The target is 5-formyltetrahydrofolate cyclo-ligase from Bacillota.

Target sequence: MTKKEARQQIKDKIKQLDKQYIKEADQAIFEQIKDLKEYKEAETIFCYASMENEVDTWPLIALTLEQGKTVGVPLCIGKGIMEIRQIQTLADFEKGAYGIMEPSKQCKVLPKEQIDMAVIPCVGADREGHRLGHGAGFYDRFLQGTQFPKIMICYRELLLDKVPTEEHDILMDRVIYDR

Starting binder sequence: MTEEELKKFIEDLKYKVNQYEIALWMIEVDYEPGFEDKEEQKKNLEIFLKSYKEELKEAEKILNQ

Structure prediction before any mutation:
Amino acid sequence: MTKKEARQQIKDKIKQLDKQYIKEADQAIFEQIKDLKEYKEAETIFCYASMENEVDTWPLIALTLEQGKTVGVPLCIGKGIMEIRQIQTLADFEKGAYGIMEPSKQCKVLPKEQIDMAVIPCVGADREGHRLGHGAGFYDRFLQGTQFPKIMICYRELLLDKVPTEEHDILMDRVIYDR
Amino acid sequence: MTEEELKKFIEDLKYKVNQYEIALWMIEVDYEPGFEDKEEQKKNLEIFLKSYKEELKEAEKILNQ
């Protein structure tokens, strides 16, 4: 199975997921992340700002800000190129051209070296930590050479037995899913 | 409008043009979170991009006298 075929299978599966399942899975994943030693000890967290078809990260972003930790979120700045912007409040988000919530361009850039832990999205995952992304290269480019813990989150129903891998793929340090 | 205000306006337009070009590219490479109707989304993005590019061109013309 190719990566493109795997993405299509998951896209079709997402449309079939029950809204109540998604709500419960989002909560279960959030609870697991907030209890991680890596999370509790982190002072600076990179976290994606979830869209509707992704594991919901908004409660985690809000909790992290409440705790006085630094939160960095991605901003696309070129084709397959992103940087991380520090947000100080949820009001720092604006609706972007792609229809997603993104940090204001006024937010300061967060250097990769300051990140203590990252919460990473996927289209799909396997239990070994292989990530199936959208194919645009944003995370592959950004994560290259980084050392911080990479916590991938995924709905249990979207787990594959094996993600098709390529030579350049980056392995995630932990896969968290609803159990 | 002052020259400083015009320069900031131009920078904001350049940013919007860049963001709309990225969004169109994401559709072209079949990047997927949240798009149910890619043809309609593409048409809307093309309309906004054209409008921002025209506005940028006019603003730069004014700045250069």

Every structure and outcome here is a computer model's estimate, and none comes from a laboratory measurement.

The starting binder is the running best, against which candidates are compared. Its loop residue Y31 lies against target Y98, H134, A136 and F138, with a backbone hydrogen bond to Y98. What does Y31H do?

Prediction: Computed binding goes down, and the mutation is dropped. Histidine keeps the hydrogen bond and still meets H134 and A136, but no longer packs with Y98 or F138. Its smaller, more polar ring probably fills this aromatic pocket less well.

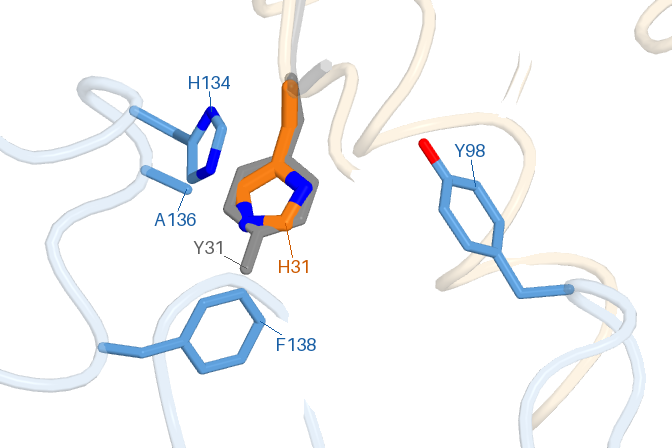
Y31H beside target Y98, H134, A136 and F138, with the old side chain in gray, the new one in orange and target residues in blue. The close-ups each come from a single predicted structure, whose polar contacts are dashed; the text goes by what most predictions agree on, which may be fewer bonds.

How does Y31T fare, putting threonine in place of the same tyrosine among target Y98, H134, A136 and F138?

Prediction: It is disfavored by the calculation and set aside. Threonine reaches only H134, the hydrogen bond is gone, and binder E32 loses its salt bridge to target K11. Both replacements suggest that this position needs a large ring.

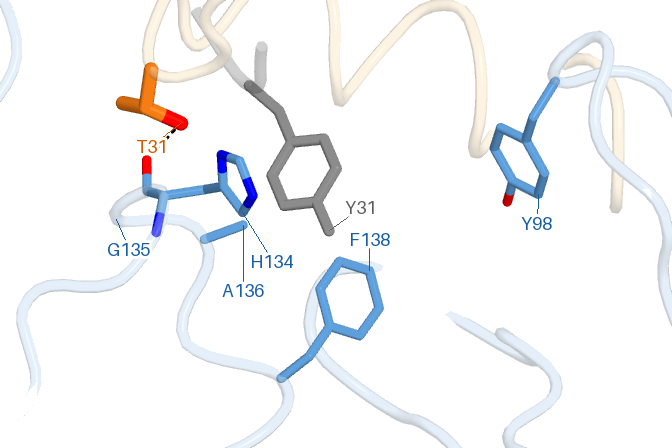
Y31T with target Y98, H134, G135, A136 and F138.

In the binder's first helix, Q19 hydrogen-bonds to the backbone of target C76, and A23 rests on target A97 and Y98. What follows from Q19I + A23S?

Prediction: Predicted affinity decreases sharply, so neither is kept. The model can no longer place the binder with confidence. Isoleucine's side chain cannot make glutamine's hydrogen bond, and serine brings polarity to a nonpolar contact, but their effects cannot be separated.

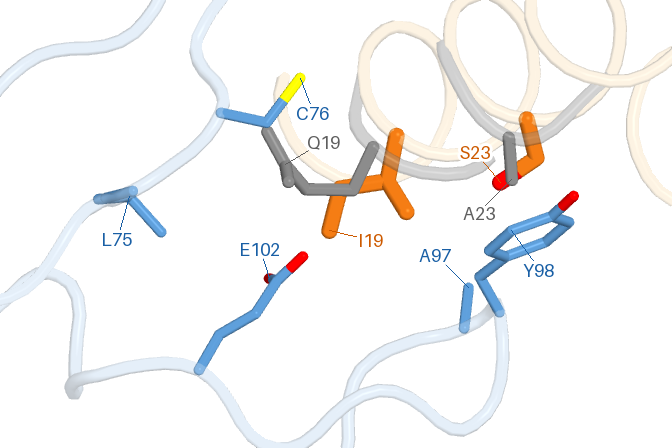
Q19I + A23S with target L75, C76, A97, Y98 and E102.

Binder Y20, in the first helix, touches target A97, while E32, in the loop, lies along target K11 and forms a salt bridge with it. What is the effect of Y20H + E32F?

Prediction: The pair is predicted to strengthen binding and becomes the running best. H20 stays on A97, while F32 trades K11 for target M51, Y98 and I100. Binder I27 gains contact with Y98 as A23 and M26 lose it, and binder Y31 picks up M51 and moves its backbone hydrogen bond to target H134. Covering a hydrophobic patch with phenylalanine is a plausible cause, though neither mutation is tested alone.

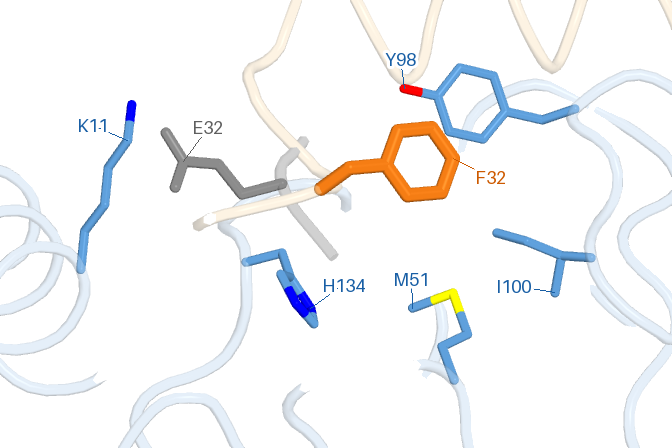
E32F with target K11, M51, Y98, I100 and H134.

Binder Q19 still hydrogen-bonds to the backbone of target C76. How does Q19R compare?

Prediction: Computed binding goes down, and glutamine stays. Arginine keeps that bond, touches target L75 and forms a salt bridge with target E102, but binder N18 loses its hydrogen bond to the backbone of target I77. The longer side chain may disturb the helix's fit along this strand, outweighing the added contacts.

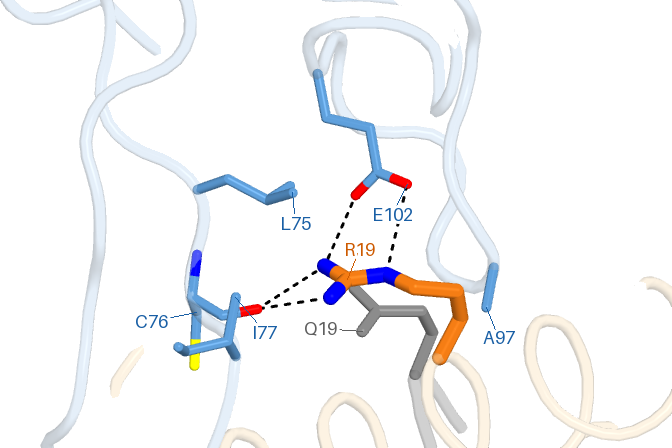
Q19R with target L75, C76, I77, A97 and E102.

W25, in the binder's first helix, spreads across target K79, G80, A136 and F138. What happens with W25E?

Prediction: It is strongly disfavored by the calculation and discarded. No reliable bound arrangement emerges. Glutamate could in principle pair with K79, but it probably cannot replace a broad ring on this largely nonpolar surface.

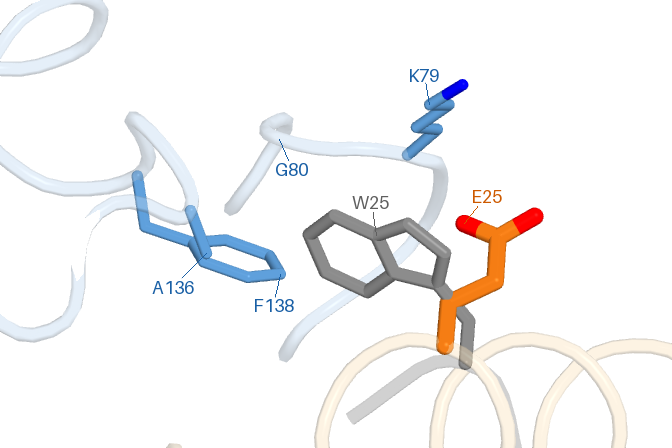
W25E with target K79, G80, A136 and F138.

K50, in the binder's second helix, has no lasting contact with the target. What does the charge reversal K50E do?

Prediction: Predicted affinity is essentially unchanged, and the running best stands. Glutamate also makes no lasting contact, which probably explains why the charge matters so little.

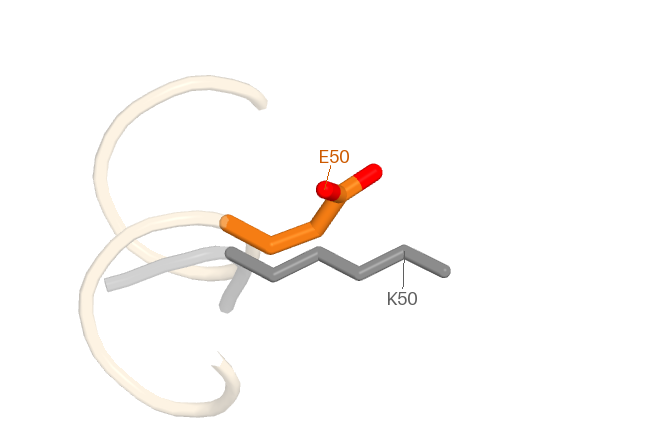
K50E, with no target residue near enough to be drawn.

Binder W25 covers target K79, G80, A136 and F138. In the loop, P33 touches target K11 and H134 and has a backbone hydrogen bond to target N53. How does W25D + P33S fare?

Prediction: Computed binding falls steeply, and both are dropped. D25 touches only K79, while S33 keeps K11 and N53 but loses H134. Given W25E, the missing ring is the likelier cause, although serine may contribute.

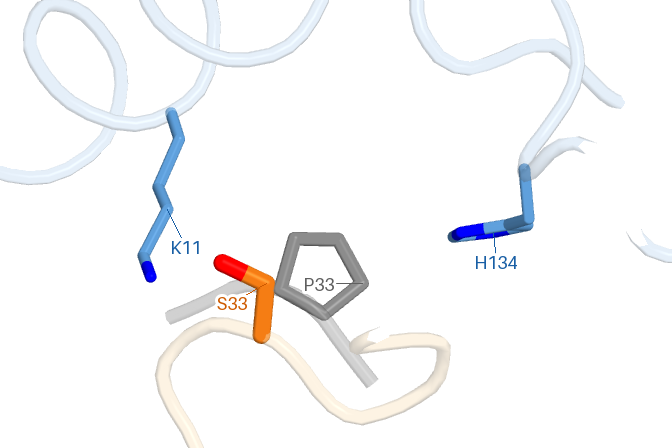
P33S with target K11 and H134.

What does P33L do, exchanging the binder proline that sits by target K11, H134 and N53 for leucine?

Prediction: Predicted affinity increases, and this candidate becomes the running best. Leucine retains K11 and the backbone bond to N53, and exchanges H134 for target V123. Its longer hydrocarbon side chain probably suits the nonpolar surface around V123 and the stem of K11.

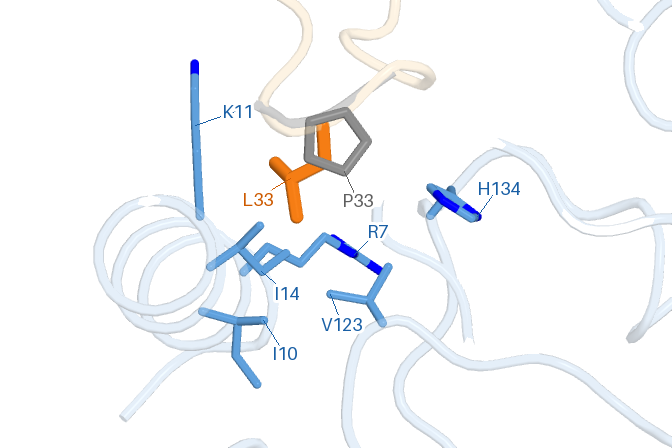
P33L with target R7, I10, K11, I14, V123 and H134.

Q41, in the binder's second helix, leans on target Y98. What comes of shortening it with Q41N?

Prediction: Computed binding holds about level, so the mutation is not adopted. Asparagine still meets Y98 and adds a hydrogen bond to it. Loop contacts shift around target R7 and K11, and binder D30 loses a salt bridge to K11. The gains and losses may cancel.

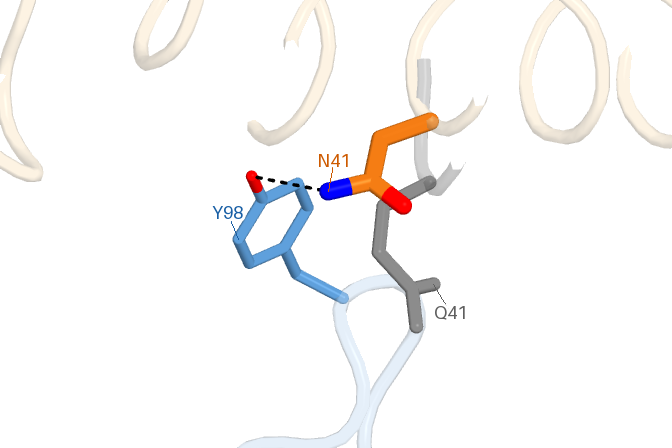
Q41N with target Y98.

Binder Y15, in the first helix, hydrogen-bonds to target E102 and lies against target K105. Binder F32 sits on target M51 and Y98. What is the result of Y15D + F32L?

Prediction: The pair is predicted to weaken binding greatly and is not kept. D15 forms a salt bridge with K105 but loses E102, and L32 meets M51 and target I100 instead of Y98. Binder D12 loses its own bridge to K105, and binder Q19 its bond to target C76. Removing either ring could be responsible, and the new salt bridge may merely replace the old one.

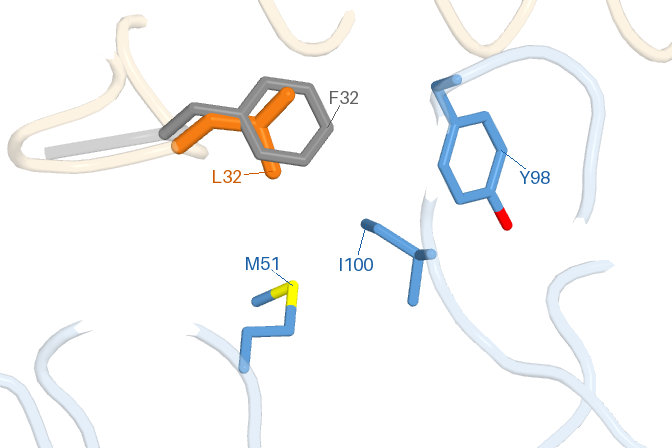
F32L with target M51, Y98 and I100.

Binder I22, in the first helix, lies along target C76, I77 and G78. Binder L33 touches target K11 and V123, with a backbone bond to target N53. How does I22Y + L33I compare?

Prediction: Predicted affinity decreases greatly, and the running best stays. The binder's placement becomes uncertain. Tyrosine may be too bulky against the strand, or isoleucine's branching near the backbone may strain the loop; this candidate cannot distinguish the two.

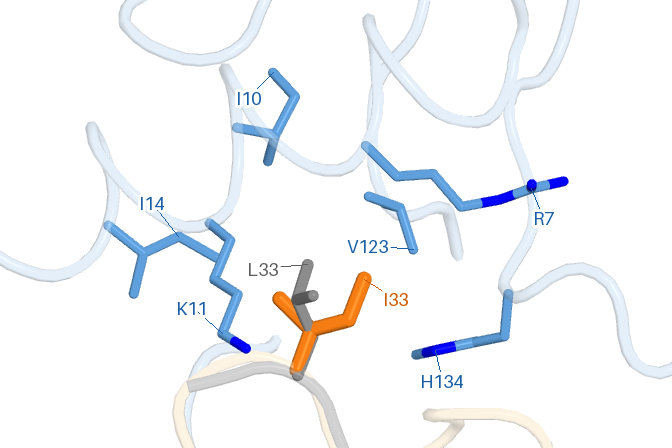
L33I with target R7, I10, K11, I14, V123 and H134.

E55, in the binder's second helix, makes no persistent contact with the target. What does removing its charge with E55Q do?

Prediction: The calculation shows no clear preference, and E55 is retained. Glutamine likewise stays off the target. Binder D30 loses its salt bridge to target K11, apparently at little cost.

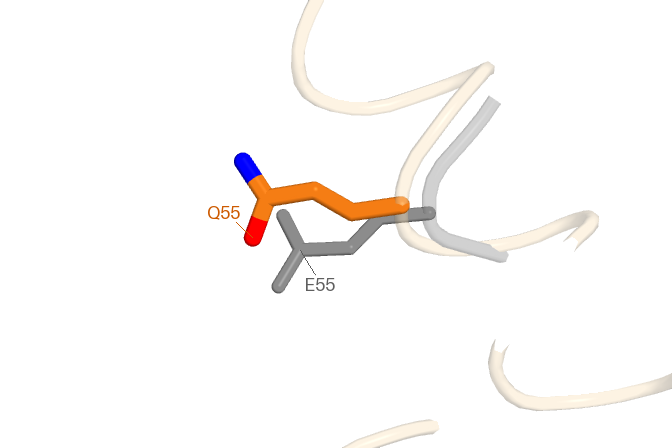
E55Q, with no target residue within drawing range.

Binder M26, in the first helix, rests against target F138, and loop residue D37 only grazes target Y98. What happens with M26A + D37N?

Prediction: Computed binding goes down a long way, and neither is carried forward. Neither new residue holds a target contact, and binder K8 now lies near the similarly charged target K105. Losing methionine's hydrophobic contact with F138 seems the likelier cause, but it is not isolated.

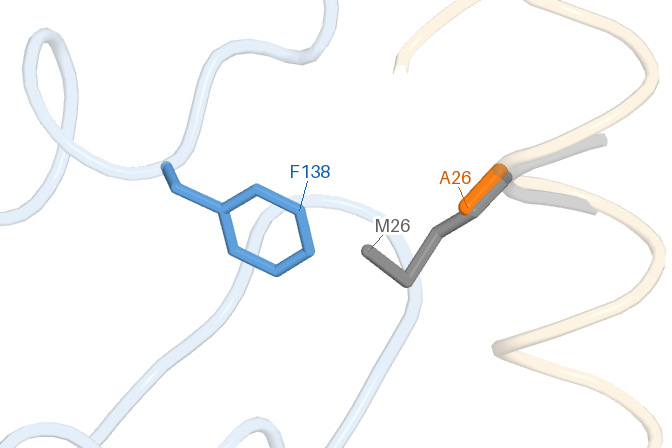
M26A with target F138.

In the running best, binder A23 only brushes target A97 and Y98. What is the effect of A23V?

Prediction: Predicted affinity stays about the same, so alanine remains. Valine sits more fully on both residues, and binder L45 reaches Y98, while binder Y31 loses target M51, among other shifts. There appears to be room for valine, but no net benefit.

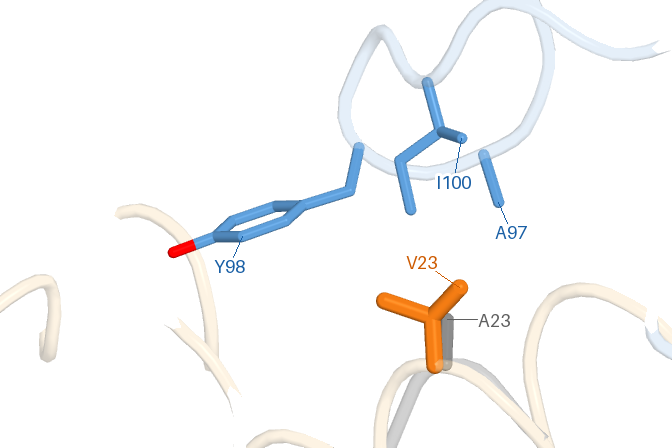
A23V with target A97, Y98 and I100.

K38, in the binder's second helix, holds its positive charge close to that of target K11. How does K38V fare?

Prediction: It is favored by the calculation and becomes the running best. Valine makes only a glancing contact with target Y98. Binder L33 gains target R7 but loses V123 and N53, and the salt bridge from binder D30 to K11 disappears. Relief of charge repulsion is a likely reason, though perhaps not the whole one, since the lysines also move apart with A23V without a predicted gain.

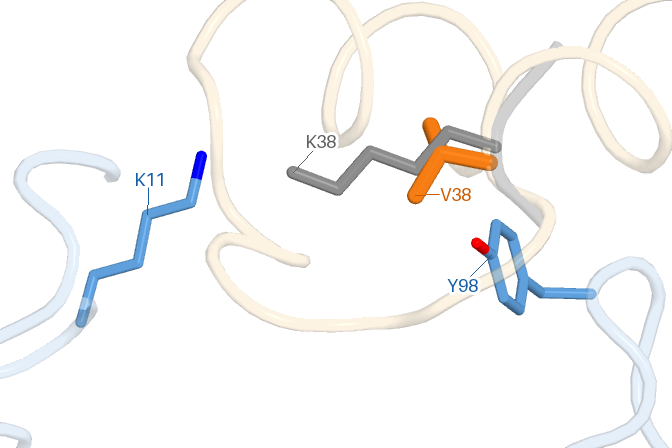
K38V with target K11 and Y98.

Binder W25 continues to span target K79, G80, A136 and F138. What does W25F do?

Prediction: Computed binding scarcely moves, and tryptophan is kept. Phenylalanine loses G80 but holds the rest, binder V29 reaches A136, and the loop regains polar contacts with target K11 and N53. Set beside the acidic replacements, this suggests that an aromatic surface matters more than tryptophan itself.

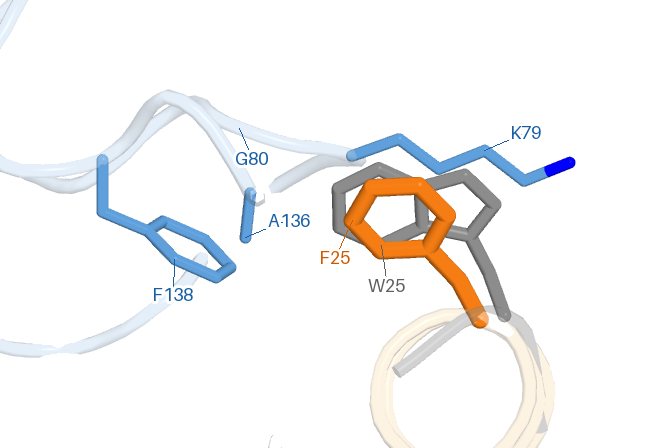
W25F with target K79, G80, A136 and F138.

Binder I22 runs beside target C76, I77 and G78. What follows from trimming it with I22V?

Prediction: Predicted affinity is little changed, and the running best stands. Valine touches only G78, so the contacts with C76 and I77 seem dispensable when a small hydrophobic side chain remains.

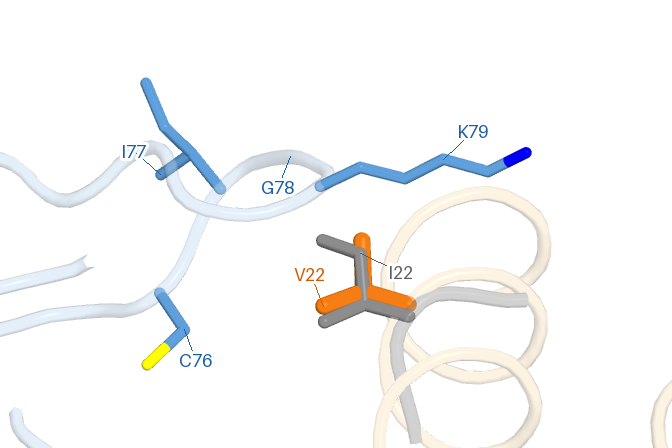
I22V with target C76, I77, G78 and K79.

The best design overall carries Y20H + E32F + P33L + K38V. Its computed binding is far stronger than the starting binder's, and its interface is modelled with confidence.

Final binder sequence: MTEEELKKFIEDLKYKVNQHEIALWMIEVDYFLGFEDVEEQKKNLEIFLKSYKEELKEAEKILNQ

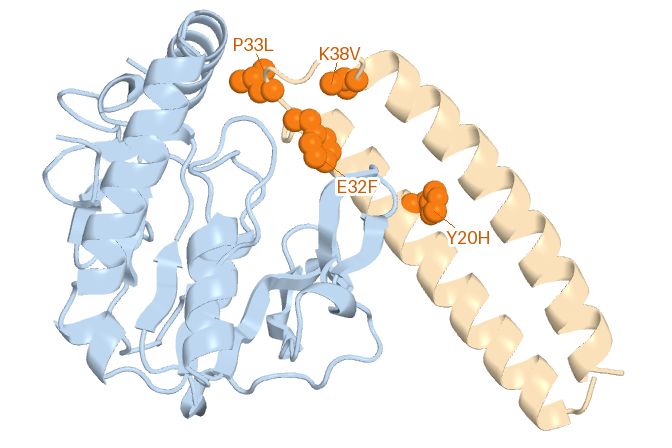
The final complex, with the target in pale blue, the binder in pale orange and side chains that differ from the start as orange spheres.

The predictions favor a binder that covers this target's nonpolar patches with rings and hydrocarbon side chains. Binder position 25 needs an aromatic residue, tryptophan or phenylalanine, against target A136 and F138, and tyrosine is preferred at 31 beside target H134 and F138. Phenylalanine at 32, on target M51, Y98 and I100, and methionine at 26, on F138, look valuable, although both were changed only alongside other mutations. Leucine is favored over proline at 33, near target R7 and K11, and uncharged valine over lysine at 38.

Along the target strand at C76 to G78, the calculations support glutamine at binder 19, with its hydrogen bond to the target backbone and that of binder N18 intact, and isoleucine or valine at 22. The mutations tried at binder 23 (valine), 41, 50 and 55 make little difference. The predictions argue against acidic residues at 25, smaller side chains at 31, arginine at 19 and a positive charge next to target K11. An added salt bridge or hydrogen bond does not by itself ensure higher predicted affinity.